The target is a Lar family restriction alleviation protein from Eubacteriales.

Target sequence: MSVKIPTICPYCGGKVIFTDSAVLYGGKSYGDIYLCTNCNASVGVHNGTRRPLGTLANSVLKLKRQEVHRVFDGWWKAQKLGHGEAYRWLAGQMKLPVHRTHIGQFDMVQCEQTIQAVYAAQTEKEAA

Starting nanobody, numbered sequentially along the chain: EVQLVESGGGLVQAGGSLRLSCVASGITFGDGNTAWYRQPPGNERDWVATIVGTLTYYADSVKGRFTVSRDNAKNTLYLQMNSLEPEDTATYYCWDYDNQIWGQGTLVTVSS

This is the structural model for those sequences.
Amino acid sequence: MSVKIPTICPYCGGKVIFTDSAVLYGGKSYGDIYLCTNCNASVGVHNGTRRPLGTLANSVLKLKRQEVHRVFDGWWKAQKLGHGEAYRWLAGQMKLPVHRTHIGQFDMVQCEQTIQAVYAAQTEKEAA
Amino acid sequence: EVQLVESGGGLVQAGGSLRLSCVASGITFGDGNTAWYRQPPGNERDWVATIVGTLTYYADSVKGRFTVSRDNAKNTLYLQMNSLEPEDTATYYCWDYDNQIWGQGTLVTVSS
Repeated sequence: MSVKIPTICPYCGGKVIFTDSAVLYGGKSYGDIYLCTNCNASVGVHNGTRRPLGTLANSVLKLKRQEVHRVFDGWWKAQKLGHGEAYRWLAGQMKLPVHRTHIGQFDMVQCEQTIQAVYAAQTEKEAA
Repeated sequence: EVQLVESGGGLVQAGGSLRLSCVASGITFGDGNTAWYRQPPGNERDWVATIVGTLTYYADSVKGRFTVSRDNAKNTLYLQMNSLEPEDTATYYCWDYDNQIWGQGTLVTVSS
């Protein structure tokens, strides 16, 4: 299931627009974004599309999602899993359907749960 | 046919001012999401300013010198450029995010 196009900011209720990321970076563009005009929460899009990469994120959530990617991707690549296998495993851990298991859509709690699930899997393997 | 047509470019001395216009036909700007970009000779197109509703945003290089505005009765987007510098020399384009259309551009040359 694709992420719905954001129109209202979940953090402050501000209007969300589709615009050049240069707005956030003083004139340097890193592609197009959805941007909250009140609090600057934002999310990028899939290349050449208007489809958001995930849900709107403030700076704190953006950093947490980056940490989750580093931990989770590092782990399943070290386990030599395929991307699909890794996300089926994560869906099981999160008790989500696979098609709704996207780190770009996770809130702070789900991000922490992912990190803990990876840690637990590492500990189980070491004990076996 | 949908068109954006820029005008008001020309040759100006450094420190001078120009006002660019962008007239839309076939669409209405309204409170929509519109912007000015510029392409210096031999370089990539750079973002300059955006207006959406009543909100305005500016590149750091033009803040305090340029003002974007819109007159909905004339269906026209403006860029007031003050304190022009030779580095502002470029072809200036208007862009409409909602309809994804560029104007043809207007050349601004700032002599030192």

All structures and effects on binding described here are computed predictions, not measurements.

Does mutating the binder's asparagine 33 to proline improve predicted recognition of the target?

Result: No, predicted recognition worsens. In the starting design, which serves as the reference until a mutant surpasses it, Asn33 of CDR1 hydrogen-bonds to the backbone of target Phe18. Proline has no polar side chain to make such a bond, and the mutant cannot be placed reliably on the target.

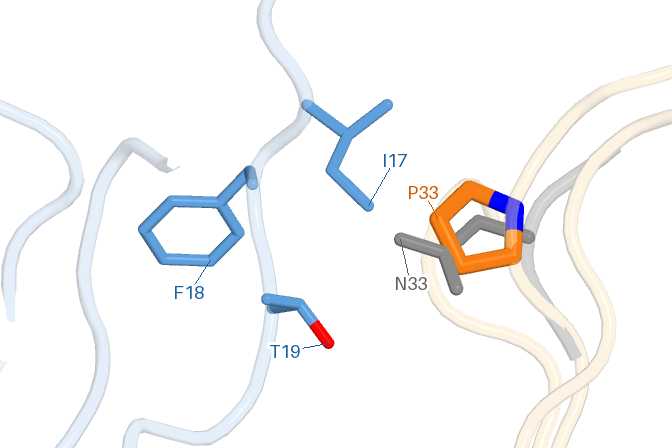
Asparagine 33 (gray) to proline (orange), overlaid on the reference pose, with target Ile17, Phe18 and Thr19 in blue. Each close-up shows one of several predicted models, with close polar atoms joined by dashes; the discussion ignores those that don't recur across predictions.

Where does the asparagine 33 to isoleucine mutant stand relative to the reference?

Result: Far behind in predicted binding. No dependable binding pose emerges. Isoleucine is close to asparagine in size but purely hydrocarbon, so it probably leaves the backbone of target Phe18 without a polar partner.

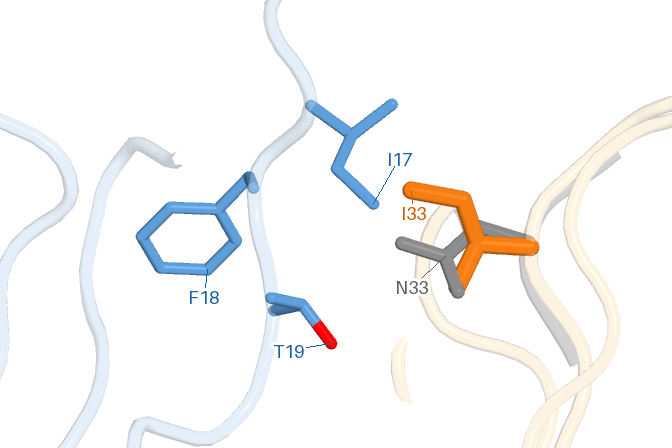
Asparagine 33 to isoleucine, overlaid on the reference pose beside target Ile17, Phe18 and Thr19.

Does asparagine 33 to leucine help or hurt?

Result: It hurts predicted binding badly, and the pose is again uncertain. Leucine branches like asparagine but lacks the amide, which suggests that shape alone cannot replace the hydrogen bond to target Phe18.

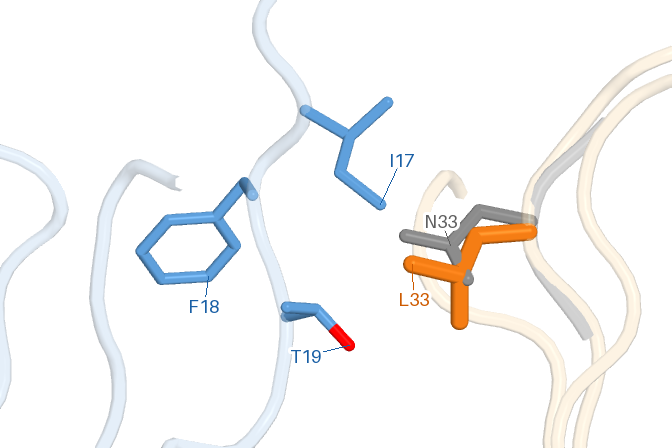
Asparagine 33 to leucine, overlaid on the reference pose beside target Ile17, Phe18 and Thr19.

Is predicted binding preserved, improved or reduced following threonine 50 to tyrosine and tyrosine 57 to glycine?

Result: Reduced. In the reference's CDR2, Thr50 grazes target Thr19 and Val23, while Tyr57 rests against Val23. The mutant has no trustworthy pose. A ring at 50 may crowd the interface, glycine at 57 may forfeit hydrophobic contact, or both.

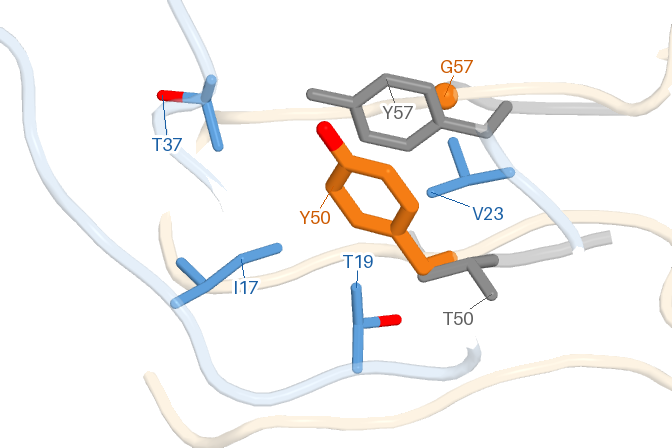
Threonine 50 to tyrosine and tyrosine 57 to glycine, with target Ile17, Thr19, Val23 and Thr37.

Is predicted binding enhanced by alanine 59 to lysine?

Result: Yes, enhanced, and this mutant becomes the reference. Ala59 in CDR2 only brushes target Gly26 and Gly27, whereas lysine lies against Gly27. Its long side chain plausibly covers backbone that this glycine loop leaves accessible.

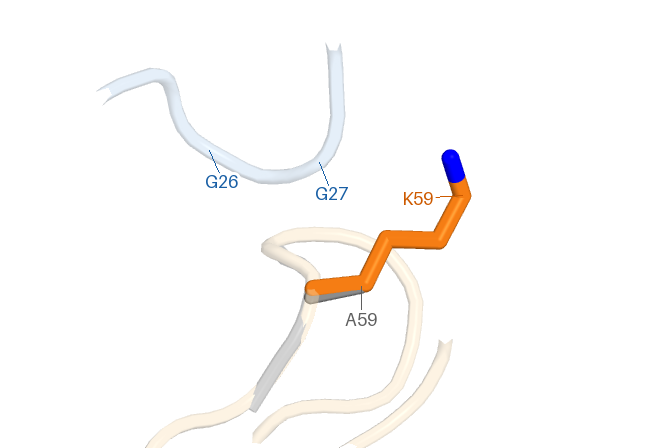
Alanine 59 to lysine, with target Gly26 and Gly27.

Claim: a mutant with asparagine 33 to aspartate and leucine 55 to phenylalanine is predicted to bind about as well as the reference. True or false?

Result: False; it is predicted to bind far worse, with no clear pose. Aspartate cannot donate a hydrogen bond as asparagine can, which may matter at the backbone of target Phe18. Phenylalanine could also fit poorly where Leu55 of CDR2 meets target Thr37.

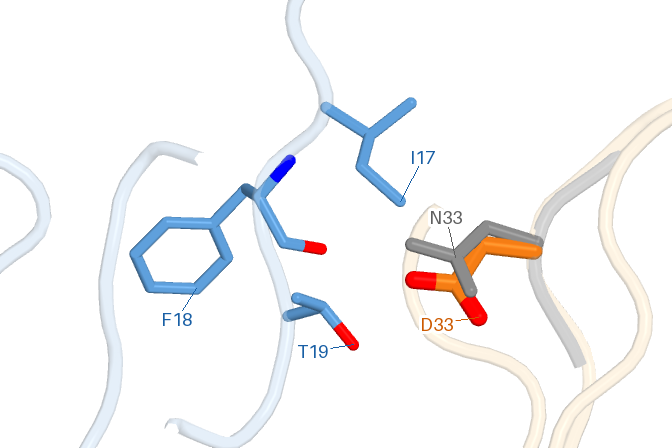
Asparagine 33 to aspartate, overlaid on the reference pose beside target Ile17, Phe18 and Thr19.

Do tyrosine 57 to tryptophan and tyrosine 97 to arginine together improve recognition?

Result: Yes, predicted recognition improves, and both mutations enter the reference. The larger Trp57 keeps target Val23 and also reaches Ile17 and Thr37. In CDR3, Arg97 still lies against target Phe18 and Thr19, but trades hydrogen bonds with Asp20 and Arg50 for a salt bridge to Asp32. Either the broader hydrophobic contact or the charge pairing could explain the gain.

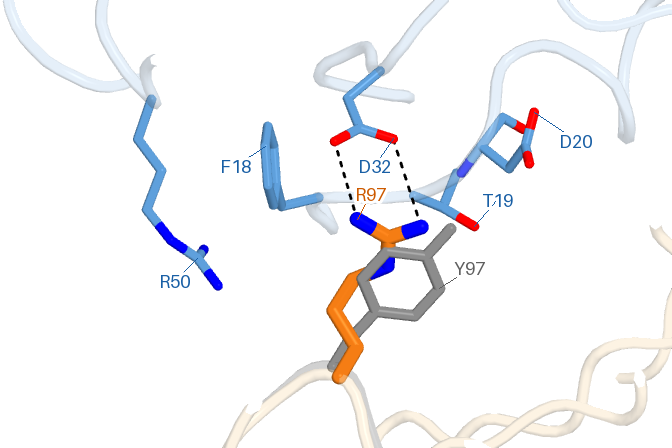
Tyrosine 97 to arginine, with target Phe18, Thr19, Asp20, Asp32 and Arg50.

Where does a mutant with threonine 50 to valine and arginine 97 to histidine stand against the reference?

Result: Far behind in predicted binding, and without a reliable pose. Histidine, shorter and mostly neutral, is unlikely to keep the salt bridge to target Asp32. Valine removes a hydroxyl near target Thr19 and Val23, so either mutation may be responsible.

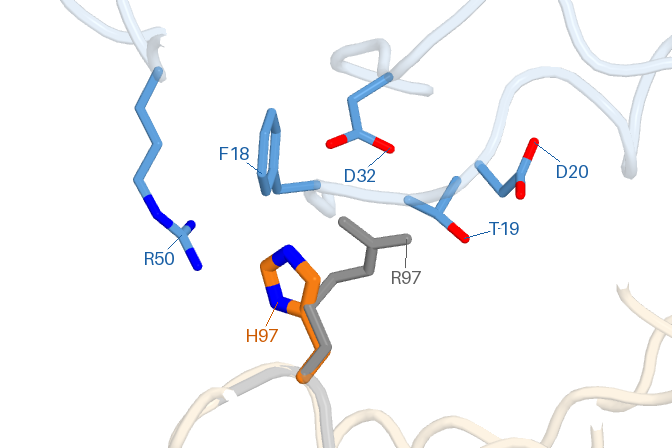
Arginine 97 to histidine, overlaid on the reference pose beside target Phe18, Thr19 and Asp32.

Does pairing lysine 59 to arginine with arginine 97 to tryptophan help or hurt?

Result: It helps predicted binding, and this mutant is the new reference. Arg59 meets target Gly27 as lysine does. Trp97 gives up the salt bridge but spreads over target Phe18, Thr19, Asp20 and Asp32, and its backbone hydrogen-bonds to Arg50. Broad coverage may outweigh the charge pair, although Arg59 could contribute too.

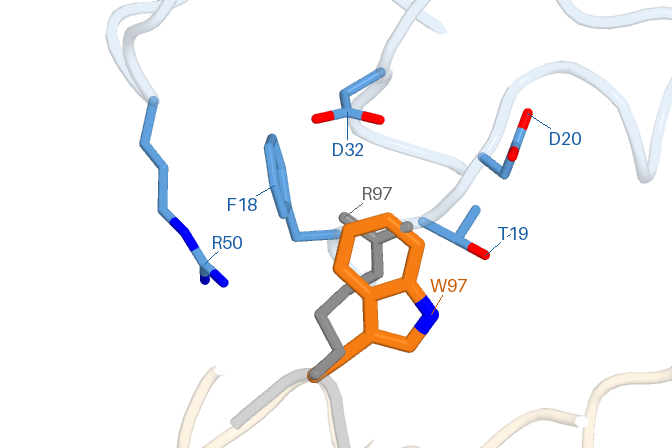
Arginine 97 to tryptophan, with target Phe18, Thr19, Asp20, Asp32 and Arg50.

Is predicted binding preserved, improved or reduced after valine 52 to leucine and arginine 59 to alanine?

Result: Greatly reduced. Leu52 in CDR2 keeps valine's contact with target Ile17, but Ala59 scarcely reaches the glycine loop. Elsewhere, Trp97 loses its backbone hydrogen bond to target Arg50. The earlier gain from replacing Ala59 suggests that its return explains part of the drop.

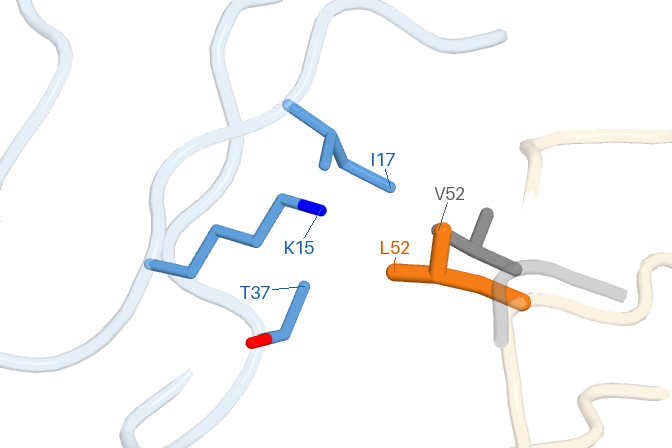
Valine 52 to leucine, with target Lys15, Ile17 and Thr37.

Is predicted binding enhanced by tryptophan 97 to tyrosine with glutamine 100 to isoleucine?

Result: No, essentially unaltered, so the reference stays. Tyr97 loses contact with target Asp32 but keeps Phe18, Thr19 and Arg50, and hydrogen-bonds to the backbone of Asp20. Ile100 in CDR3 leans on target Arg50, which glutamine only skims. These gains and losses may cancel.

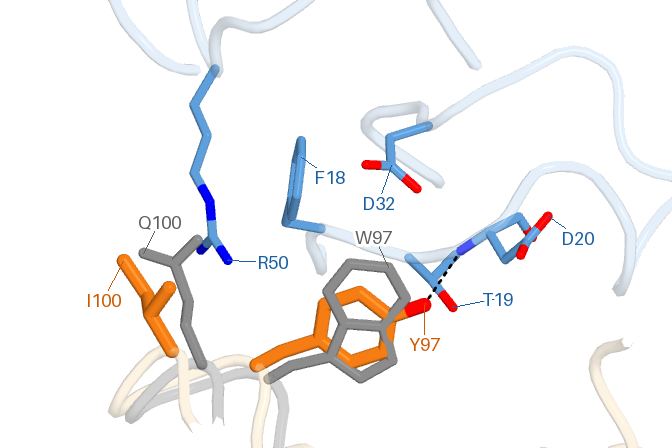
Tryptophan 97 to tyrosine and glutamine 100 to isoleucine, with target Phe18, Thr19, Asp20, Asp32 and Arg50.

Claim: asparagine 33 to serine with arginine 59 to lysine leaves predicted binding about equal. True or false?

Result: False; predicted binding is far worse, and the pose is unresolved. Lysine at 59 serves well in earlier references, so suspicion falls on Ser33. Though polar, it may be too short to reach the backbone of target Phe18.

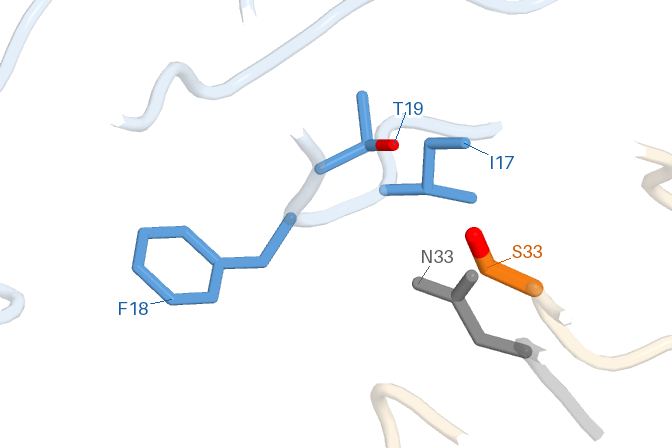
Asparagine 33 to serine, with target Ile17, Phe18 and Thr19.

Do asparagine 33 to leucine and arginine 59 to tyrosine confer improved recognition?

Result: No, predicted recognition worsens sharply. Leu33 cannot hydrogen-bond to target Phe18 through its side chain and is very damaging alone, so it could account for the loss. With no credible pose, the effect of Tyr59 near target Gly27 is unknown.

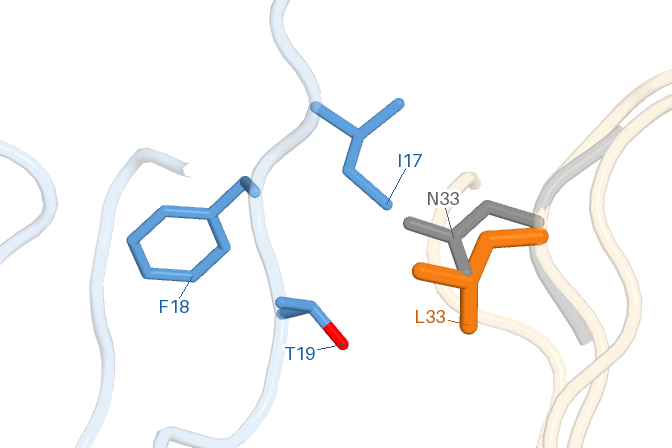
Asparagine 33 to leucine, overlaid on the reference pose beside target Ile17, Phe18 and Thr19.

How does a mutant with threonine 50 to isoleucine and valine 52 to isoleucine compare with the reference?

Result: It falls far behind in predicted binding and has no convincing pose. Both mutations add bulk, at 50 near target Thr19 and Val23 and at 52 against Ile17. Crowding or the loss of threonine's hydroxyl may be the cause.

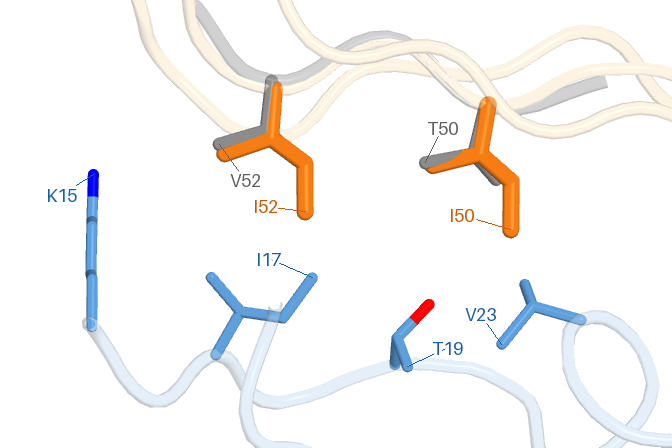
Threonine 50 and valine 52, each to isoleucine, overlaid on the reference pose beside target Lys15, Ile17, Thr19 and Val23.

Does tryptophan 97 to valine with glutamine 100 to glutamate help or hurt?

Result: Neither; predicted binding is about the same, and the reference is kept. Of tryptophan's contacts, the small Val97 retains only target Phe18 and the backbone bond to Arg50. Glu100 presses against that arginine and forms a salt bridge with it, perhaps making up for the lost surface.

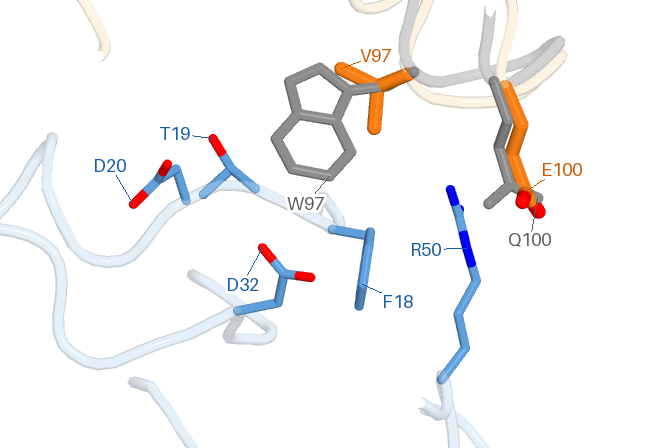
Tryptophan 97 to valine and glutamine 100 to glutamate, with target Phe18, Thr19, Asp20, Asp32 and Arg50.

Is predicted binding preserved, improved or reduced following arginine 59 to valine and glutamine 100 to histidine?

Result: Reduced. Val59 still touches target Gly27, and His100 gains a hydrogen bond to target Arg50. However, the binder's Asp60 loses both its packing and its backbone hydrogen bond with target Gly26. The branched valine next door may disturb that fit, though the two mutations are not tested separately.

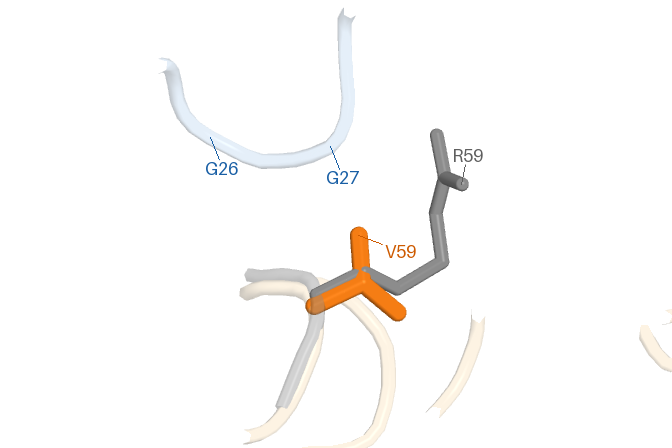
Arginine 59 to valine, with target Gly26 and Gly27.

The best design overall carries tyrosine 57 to tryptophan, alanine 59 to arginine and tyrosine 97 to tryptophan. It is predicted to bind far better than the start, with moderate confidence in the modelled interface.

Final sequence: EVQLVESGGGLVQAGGSLRLSCVASGITFGDGNTAWYRQPPGNERDWVATIVGTLTWYRDSVKGRFTVSRDNAKNTLYLQMNSLEPEDTATYYCWDWDNQIWGQGTLVTVSS

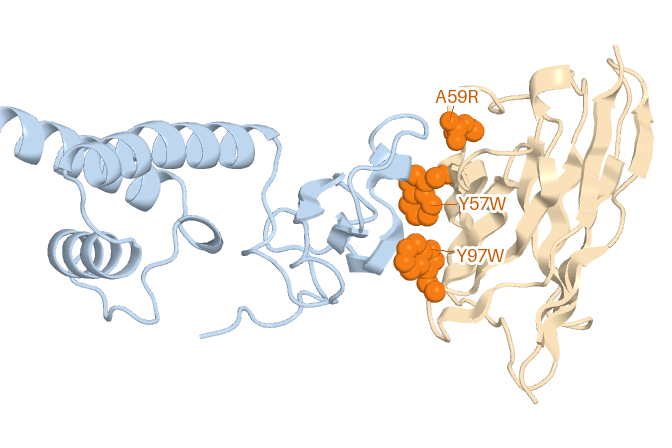
The final complex, with the target pale blue, the binder pale orange and the side chains that differ from the start as orange spheres.

What, then, does this target want from a binder?

The predictions favor asparagine at 33, bonded to the backbone of target Phe18, and a long side chain at 59, lysine or arginine, against target Gly27. They also favor designs with tryptophan at 57, over target Val23 and Thr37, and at 97, across target Phe18, Thr19, Asp20 and Asp32, though neither is tested alone. Position 97 allows alternatives: tyrosine with Ile100, or valine with Glu100, does about as well, and in each case residue 100 engages target Arg50.

The binder's framework also carries part of the modelled interface, although these positions are never varied: Tyr37 bonds to target Asp20, Trp47 covers target Ala22, Val23 and Gly27, and Asp60 pairs backbone to backbone with target Gly26. Thr50, Val52 and Leu55 seem safest left alone, since every mutant altering them fares worse, albeit always with a second mutation. The predictions argue against short side chains at 59 and, above all, against replacing Asn33.